# Designing a nanobody against a putative bacterial endonuclease

The target is a putative endonuclease from bacteria.

Target sequence: MTYWVYILASKPGGTLYIGVTNNLVRRVYEHREGLADGFTKRYGIKTLVYFEAHESIAVALQREKNIKHWSREWKIDLIVAGNPDWRDLYEEIVR

Starting nanobody, numbered sequentially along the chain: EVQLVESGGGLVQPGGSLTLSCAASGFISRFLLLAWYRQAPGKKRELVAGVFKSGRTHYMDSVKGRFTISRDNAKNSVYLQMNSLRAEDTAVYYCAASRITPLNWLKEYWGQGTLVTVSS

Folding the sequences together gives this model.
Amino acid sequence: MTYWVYILASKPGGTLYIGVTNNLVRRVYEHREGLADGFTKRYGIKTLVYFEAHESIAVALQREKNIKHWSREWKIDLIVAGNPDWRDLYEEIVR
Amino acid sequence: EVQLVESGGGLVQPGGSLTLSCAASGFISRFLLLAWYRQAPGKKRELVAGVFKSGRTHYMDSVKGRFTISRDNAKNSVYLQMNSLRAEDTAVYYCAASRITPLNWLKEYWGQGTLVTVSS
Repeated sequence: MTYWVYILASKPGGTLYIGVTNNLVRRVYEHREGLADGFTKRYGIKTLVYFEAHESIAVALQREKNIKHWSREWKIDLIVAGNPDWRDLYEEIVR
Repeated sequence: EVQLVESGGGLVQPGGSLTLSCAASGFISRFLLLAWYRQAPGKKRELVAGVFKSGRTHYMDSVKGRFTISRDNAKNSVYLQMNSLRAEDTAVYYCAASRITPLNWLKEYWGQGTLVTVSS
């Protein structure tokens, strides 16, 4: 089973949310449509800007925790390294 | 498969300098992040410095201004220049590299470490 660590942004350089899921497409869809209650809905954090796959839930959870504790600059550099234009990656995962 | 081998550790006096090297068996230009971590006895491993594929660098607060990370893609090597060393910098230093595969799997590679001792 695949586990995904992902980052949502409200806009380029905006508010970031780090999450983990076993169903990336469904989870991102829920955020995009405002179907996920809480922080991301409240602050309009809907754009998928980064994702990575893991085979182990334990590894994915630890990775998410580590990234959450990174400085904002480190999180942004992770995103920009693979997505310098802050493109919405949702189209790539639904193809 | 990528292997990382650290070198340059040793015993140094407070205020001294060391340069750590990390040689990779593969092309480092394709790594998302090249980093140095350290682990002191009885403490958790901590991120010391990193350089992203873009060339951007980051440092933990306690080493900022004293340590410099750099990369040499032609030599497949990453370096950590450590200046103004203090006793609290004593640790085993690890080189790490990460990349994203075409299927978005995160791959991390670690060296075996090199010991730095800062003591009078």

Every structure and binding outcome here comes from computation rather than experiment.

## 1. H58Q

With H58Q in CDR2, the binder is predicted to bind the target more readily. H58 rests against the target's E73, W74 and D77 and hydrogen-bonds to D77. Q58 keeps W74 but trades the acidic residues for the target's loop residue S71, which it touches and hydrogen-bonds to.

Elsewhere, the binder's L33 and F52 gain contact with target W70, while its L106 loses target E52. The flexible amide may let the binder settle closer to the loop. This mutant becomes the baseline, the design on which further swaps are made.

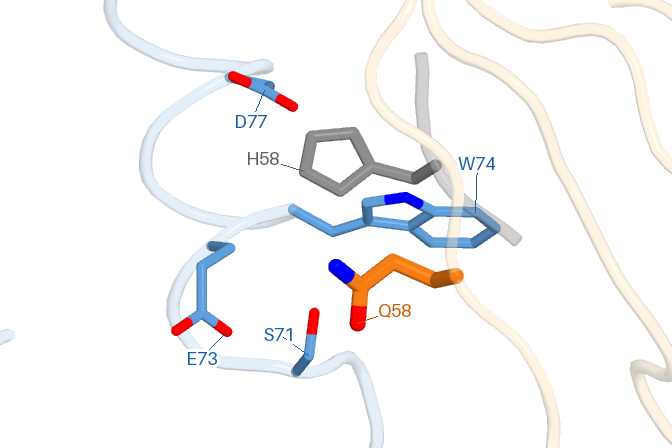
H58Q, with the old side chain in gray, the new one in orange, and target residues S71, E73, W74 and D77 in blue. Each close-up shows one of several predicted models, with close polar atoms joined by dashes; the text counts only contacts that most of the models share.

## 2. L33I

After L33I in CDR1, the binder is expected to bind more loosely. L33 lies against the target's W70 and W74, whereas the mutant cannot be placed with confidence. Isoleucine is equally hydrophobic but branches nearer the backbone, a shape that may fit these rings poorly. The baseline keeps L33.

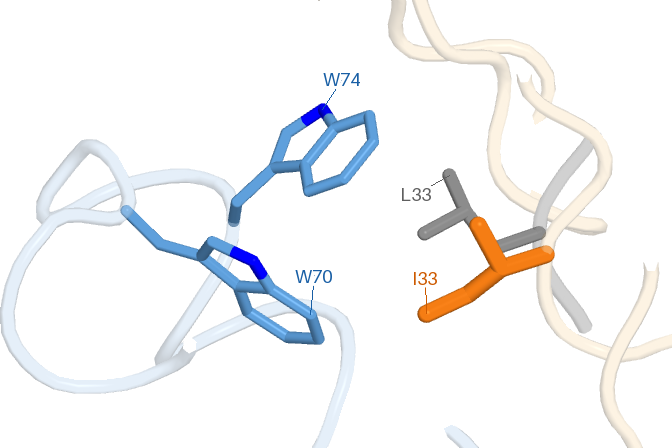
L33I beside target residues W70 and W74.

## 3. S54R

The S54R mutant looks like a step backward in the prediction. S54, in CDR2, only grazes the target's D77, while the longer arginine reaches target V80. No salt bridge with D77 appears, so the swap may leave an unpaired charge beside a hydrophobic side chain. Serine stays.

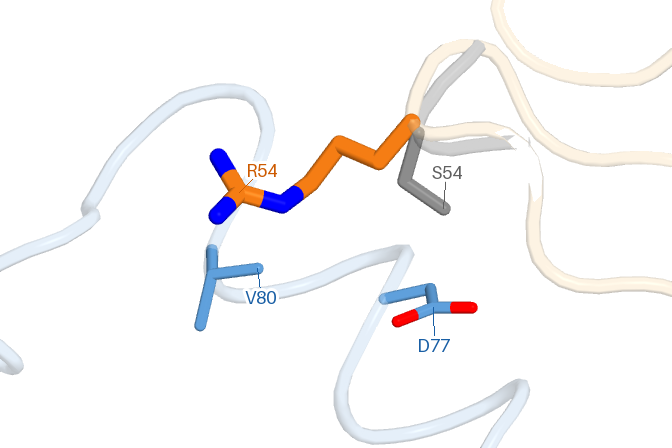
S54R with target residues D77 and V80.

## 4. G50Y

Against the baseline, the G50Y mutant ranks far lower for predicted binding. G50, in CDR2, sits just within reach of the target's W74, and with tyrosine there no reliable complex emerges. Glycine probably leaves room for the target's tryptophan that a bulky ring would take away. The swap is dropped.

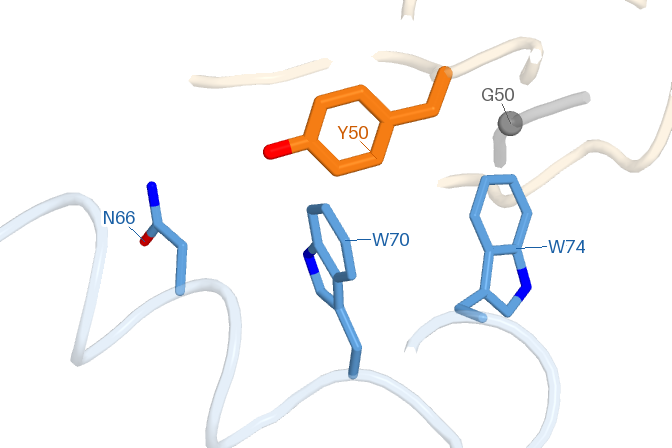
G50Y with target residues N66, W70 and W74.

## 5. F52L

Under F52L, the modelled interface becomes much weaker. F52, in CDR2, spans the target's W70 and the helical residues W74, D77 and L78. The mutant's placement is too uncertain to give contacts, but its forked side chain may be unable to follow the surface that the flat ring covers. The baseline is unchanged.

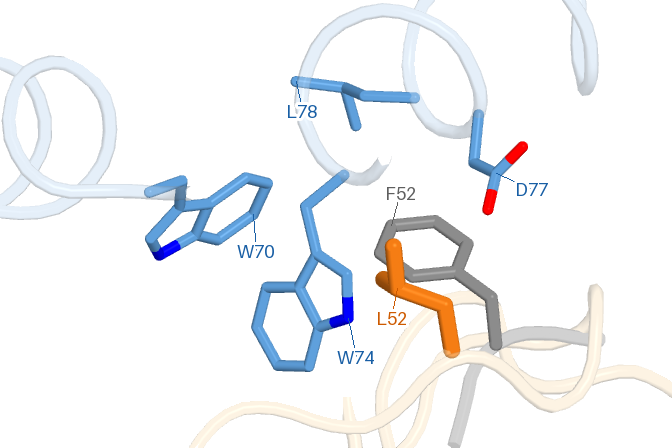
F52L among target residues W70, W74, D77 and L78.

## 6. F52M

Carrying F52M, the binder is predicted to bind far more readily. M52 keeps the target's W70, W74 and D77 but lets go of L78, and the binder's L33 loses its contact with target W70.

These losses do not explain so large a gain. One possibility is that methionine, unbranched and flexible, adapts to the tryptophans better than either a rigid ring or a forked leucine. M52 joins Q58 in the baseline.

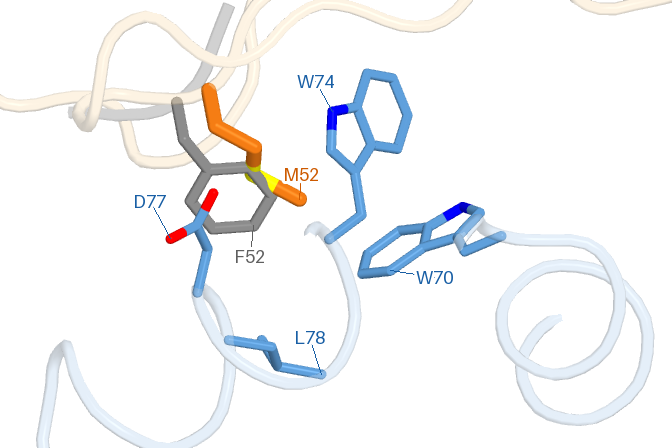
F52M among target residues W70, W74, D77 and L78.

## 7. R56K

After R56K in CDR2, the prediction is for looser binding. Like arginine, lysine lies against the target's E73 and D77, forms a salt bridge with D77 and makes a backbone hydrogen bond to W74. The contacts therefore leave the drop unexplained, though preserving the charge is evidently not enough. Lysine is not carried forward.

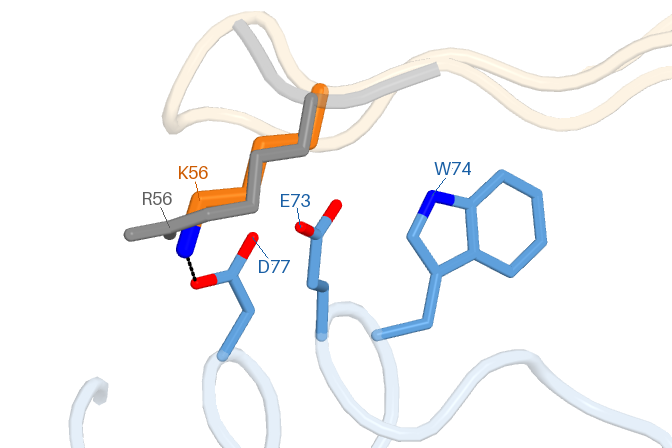
R56K with target residues E73, W74 and D77.

## 8. I100W

In the model, the I100W mutant looks like a large step backward. I100, in CDR3, leans on Y50 in a strand of the target, while the mutant has no dependable bound arrangement. The indole ring may simply be too large for the space that isoleucine occupies. The baseline retains I100.

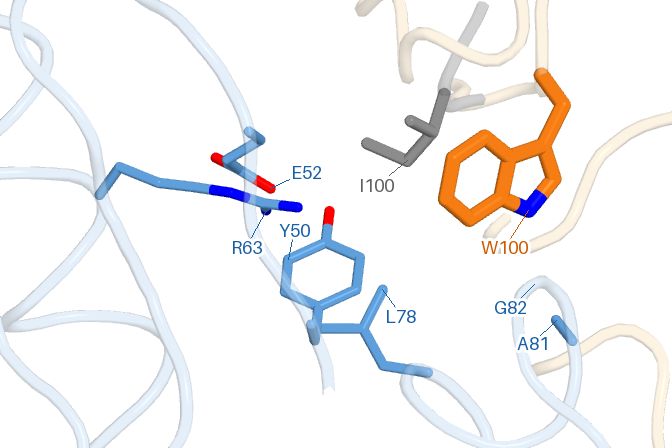
I100W with target residues Y50, E52, R63, L78, A81 and G82.

## 9. M52V

Compared with the baseline, the M52V mutant ranks far lower for computed binding. Methionine reaches the target's W70, W74 and D77; with valine, the binder's position is uncertain. Valine is short and, like leucine, branched, which suggests that this site needs reach and a suitable shape as well as hydrophobicity. Methionine stays.

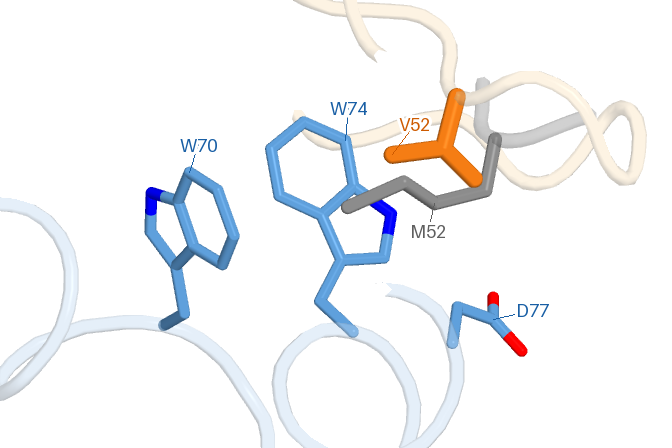
M52V beside target residues W70, W74 and D77.

## 10. R56Y

Under R56Y, the interface is predicted to become much weaker. Tyrosine keeps the contact with target E73 and the backbone hydrogen bond to W74, but loses both the packing and the salt bridge with D77. Leaving that carboxylate without this partner is a plausible cause, and would fit the smaller penalty for lysine, which still engages it. The swap is discarded.

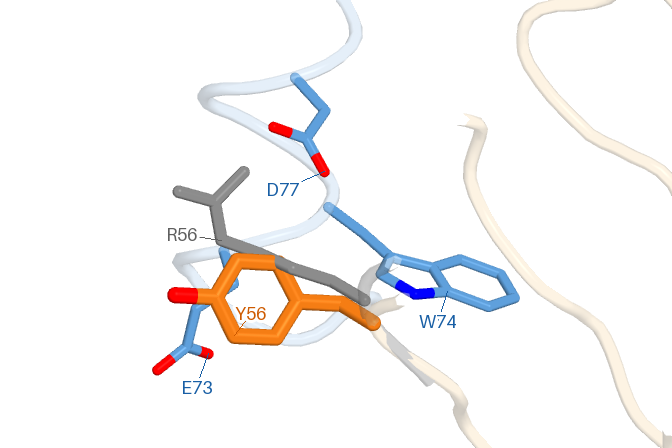
R56Y with target residues E73, W74 and D77.

## 11. R56H

With R56H, the binder is expected to bind the target more readily. Histidine preserves the contacts with target E73 and D77 and the backbone hydrogen bond to W74, and it replaces the D77 salt bridge with a hydrogen bond.

A salt bridge thus appears unnecessary. The compact imidazole may engage D77, which tyrosine misses, while giving up less freedom of motion than arginine or lysine. H56 enters the baseline.

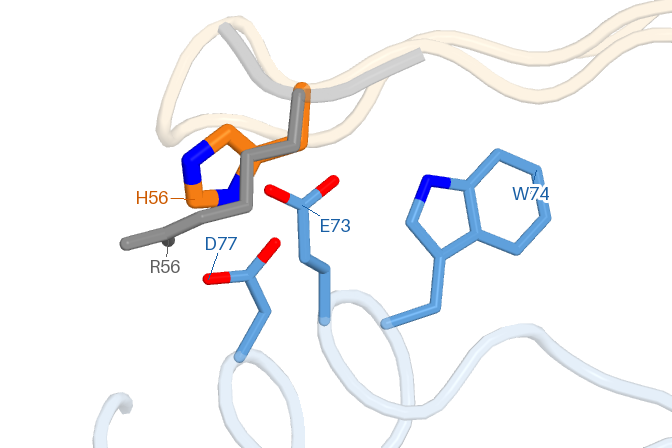
R56H with target residues E73, W74 and D77.

## 12. W105Y

After W105Y in CDR3, the binder is predicted to bind about as before. W105 covers the target's A53, H54 and E55. Tyrosine loses H54 but adds a hydrogen bond to E55, while the binder's Q58 stops packing against target S71. The gain and losses may roughly cancel, and the baseline keeps W105.

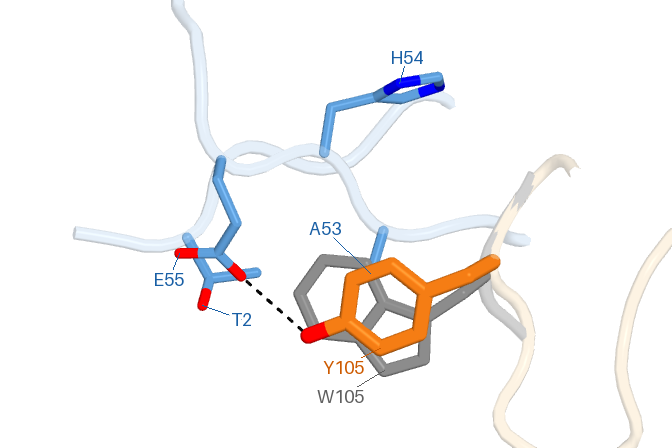
W105Y with target residues T2, A53, H54 and E55.

## 13. W105F

The W105F mutant looks like a wash in the prediction. Phenylalanine holds the target's A53 and E55, without tryptophan's H54 contact or tyrosine's hydrogen bond. Since all three rings fare alike, neither extra interaction seems decisive. Tryptophan again stays.

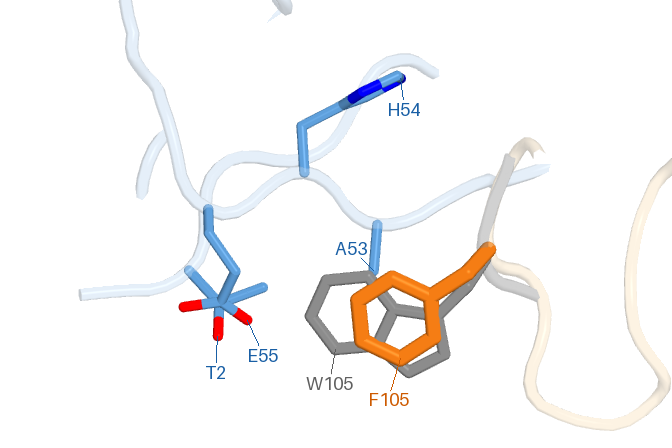
W105F with target residues T2, A53, H54 and E55.

## 14. Q58Y

Set against the baseline, the Q58Y mutant ranks far lower for predicted binding. In the current baseline, Q58 nestles against the target's W70, S71 and W74 and hydrogen-bonds to both the backbone and side chain of S71. Tyrosine retains only the W74 contact. Its ring, like the original histidine, probably cannot match the amide's fit to S71, so Q58 remains.

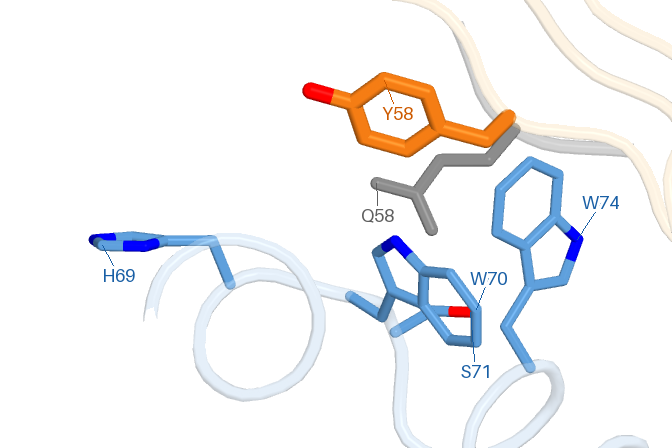
Q58Y with target residues H69, W70, S71 and W74.

## 15. T57E

Under T57E, the modelled interface becomes neither clearly stronger nor weaker. Threonine and glutamate both merely brush the target's W74, so this CDR2 position probably contributes little. The binder's I100 also loses contact with target Y50, at no evident net cost. The baseline keeps T57.

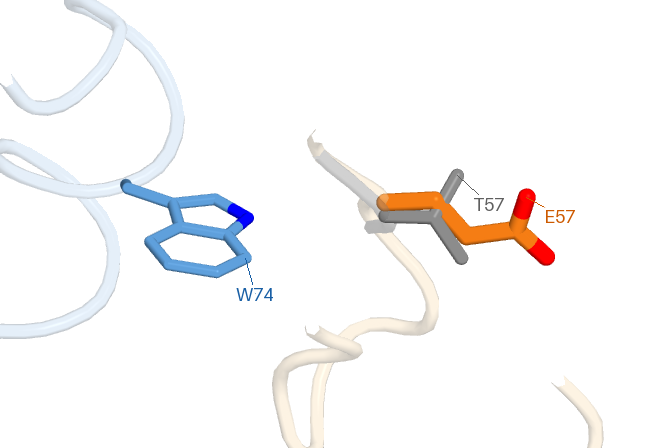
T57E near target residue W74.

## 16. L33D

With L33D, the binder is predicted to bind far less readily. L33 touches both W70 and W74 of the target in this baseline, whereas aspartate scarcely reaches W74. The binder's L47 also loses target W74, and its I100 loses target Y50. A short, charged side chain is probably costly to bury against these rings and may unsettle the surrounding interface. Leucine stays.

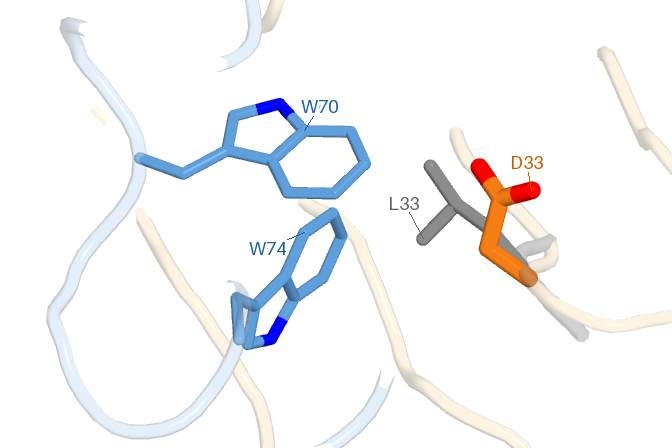
L33D beside target residues W70 and W74.

## What this target wants from a binder

The best design combines F52M, R56H and H58Q, all in CDR2. It ranks far above the start for predicted binding, and its interface is modelled with confidence.

Final sequence: EVQLVESGGGLVQPGGSLTLSCAASGFISRFLLLAWYRQAPGKKRELVAGVMKSGHTQYMDSVKGRFTISRDNAKNSVYLQMNSLRAEDTAVYYCAASRITPLNWLKEYWGQGTLVTVSS

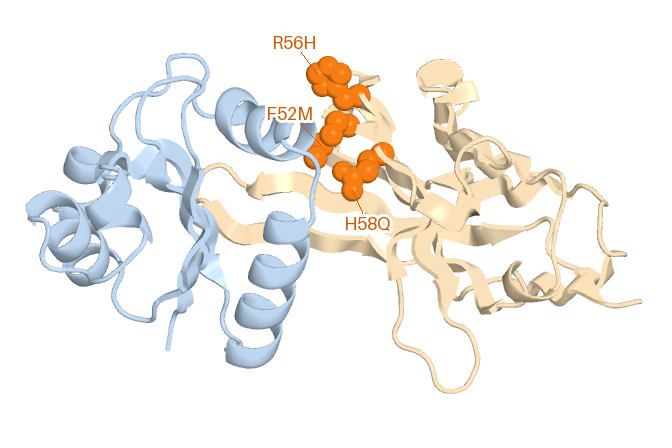
The final complex, with the target in pale blue, the binder in pale orange, and the side chains changed by F52M, R56H and H58Q as orange spheres.

The predictions favor a closely fitted hydrophobic surface around the target's W70 and W74. The binder supplies it with leucine at 33, flexible methionine at 52 and the framework residue L47, while glycine at 50 appears to leave room. Beside this patch they favor well-placed hydrogen bonds: glutamine at 58 for target S71, and histidine at 56 for target D77, which the binder's S54 also hydrogen-bonds to in the final model.

CDR3 holds another part of the site. Binder I100 meets target Y50 and L78, and position 105 covers target A53 and E55 about equally well with tryptophan, tyrosine or phenylalanine. Binder N104 hydrogen-bonds to the target backbone at F51 and A53, and L106 touches target H54 and R63, though no swap tests either position.

The predictions disfavor bulky rings at binder positions 50 and 100, leucine or valine at 52, isoleucine or aspartate at 33, arginine at 54, lysine at 56, and tyrosine at 56 or 58. Around the target's tryptophans, they reward the particular shape of a side chain as well as its chemical class.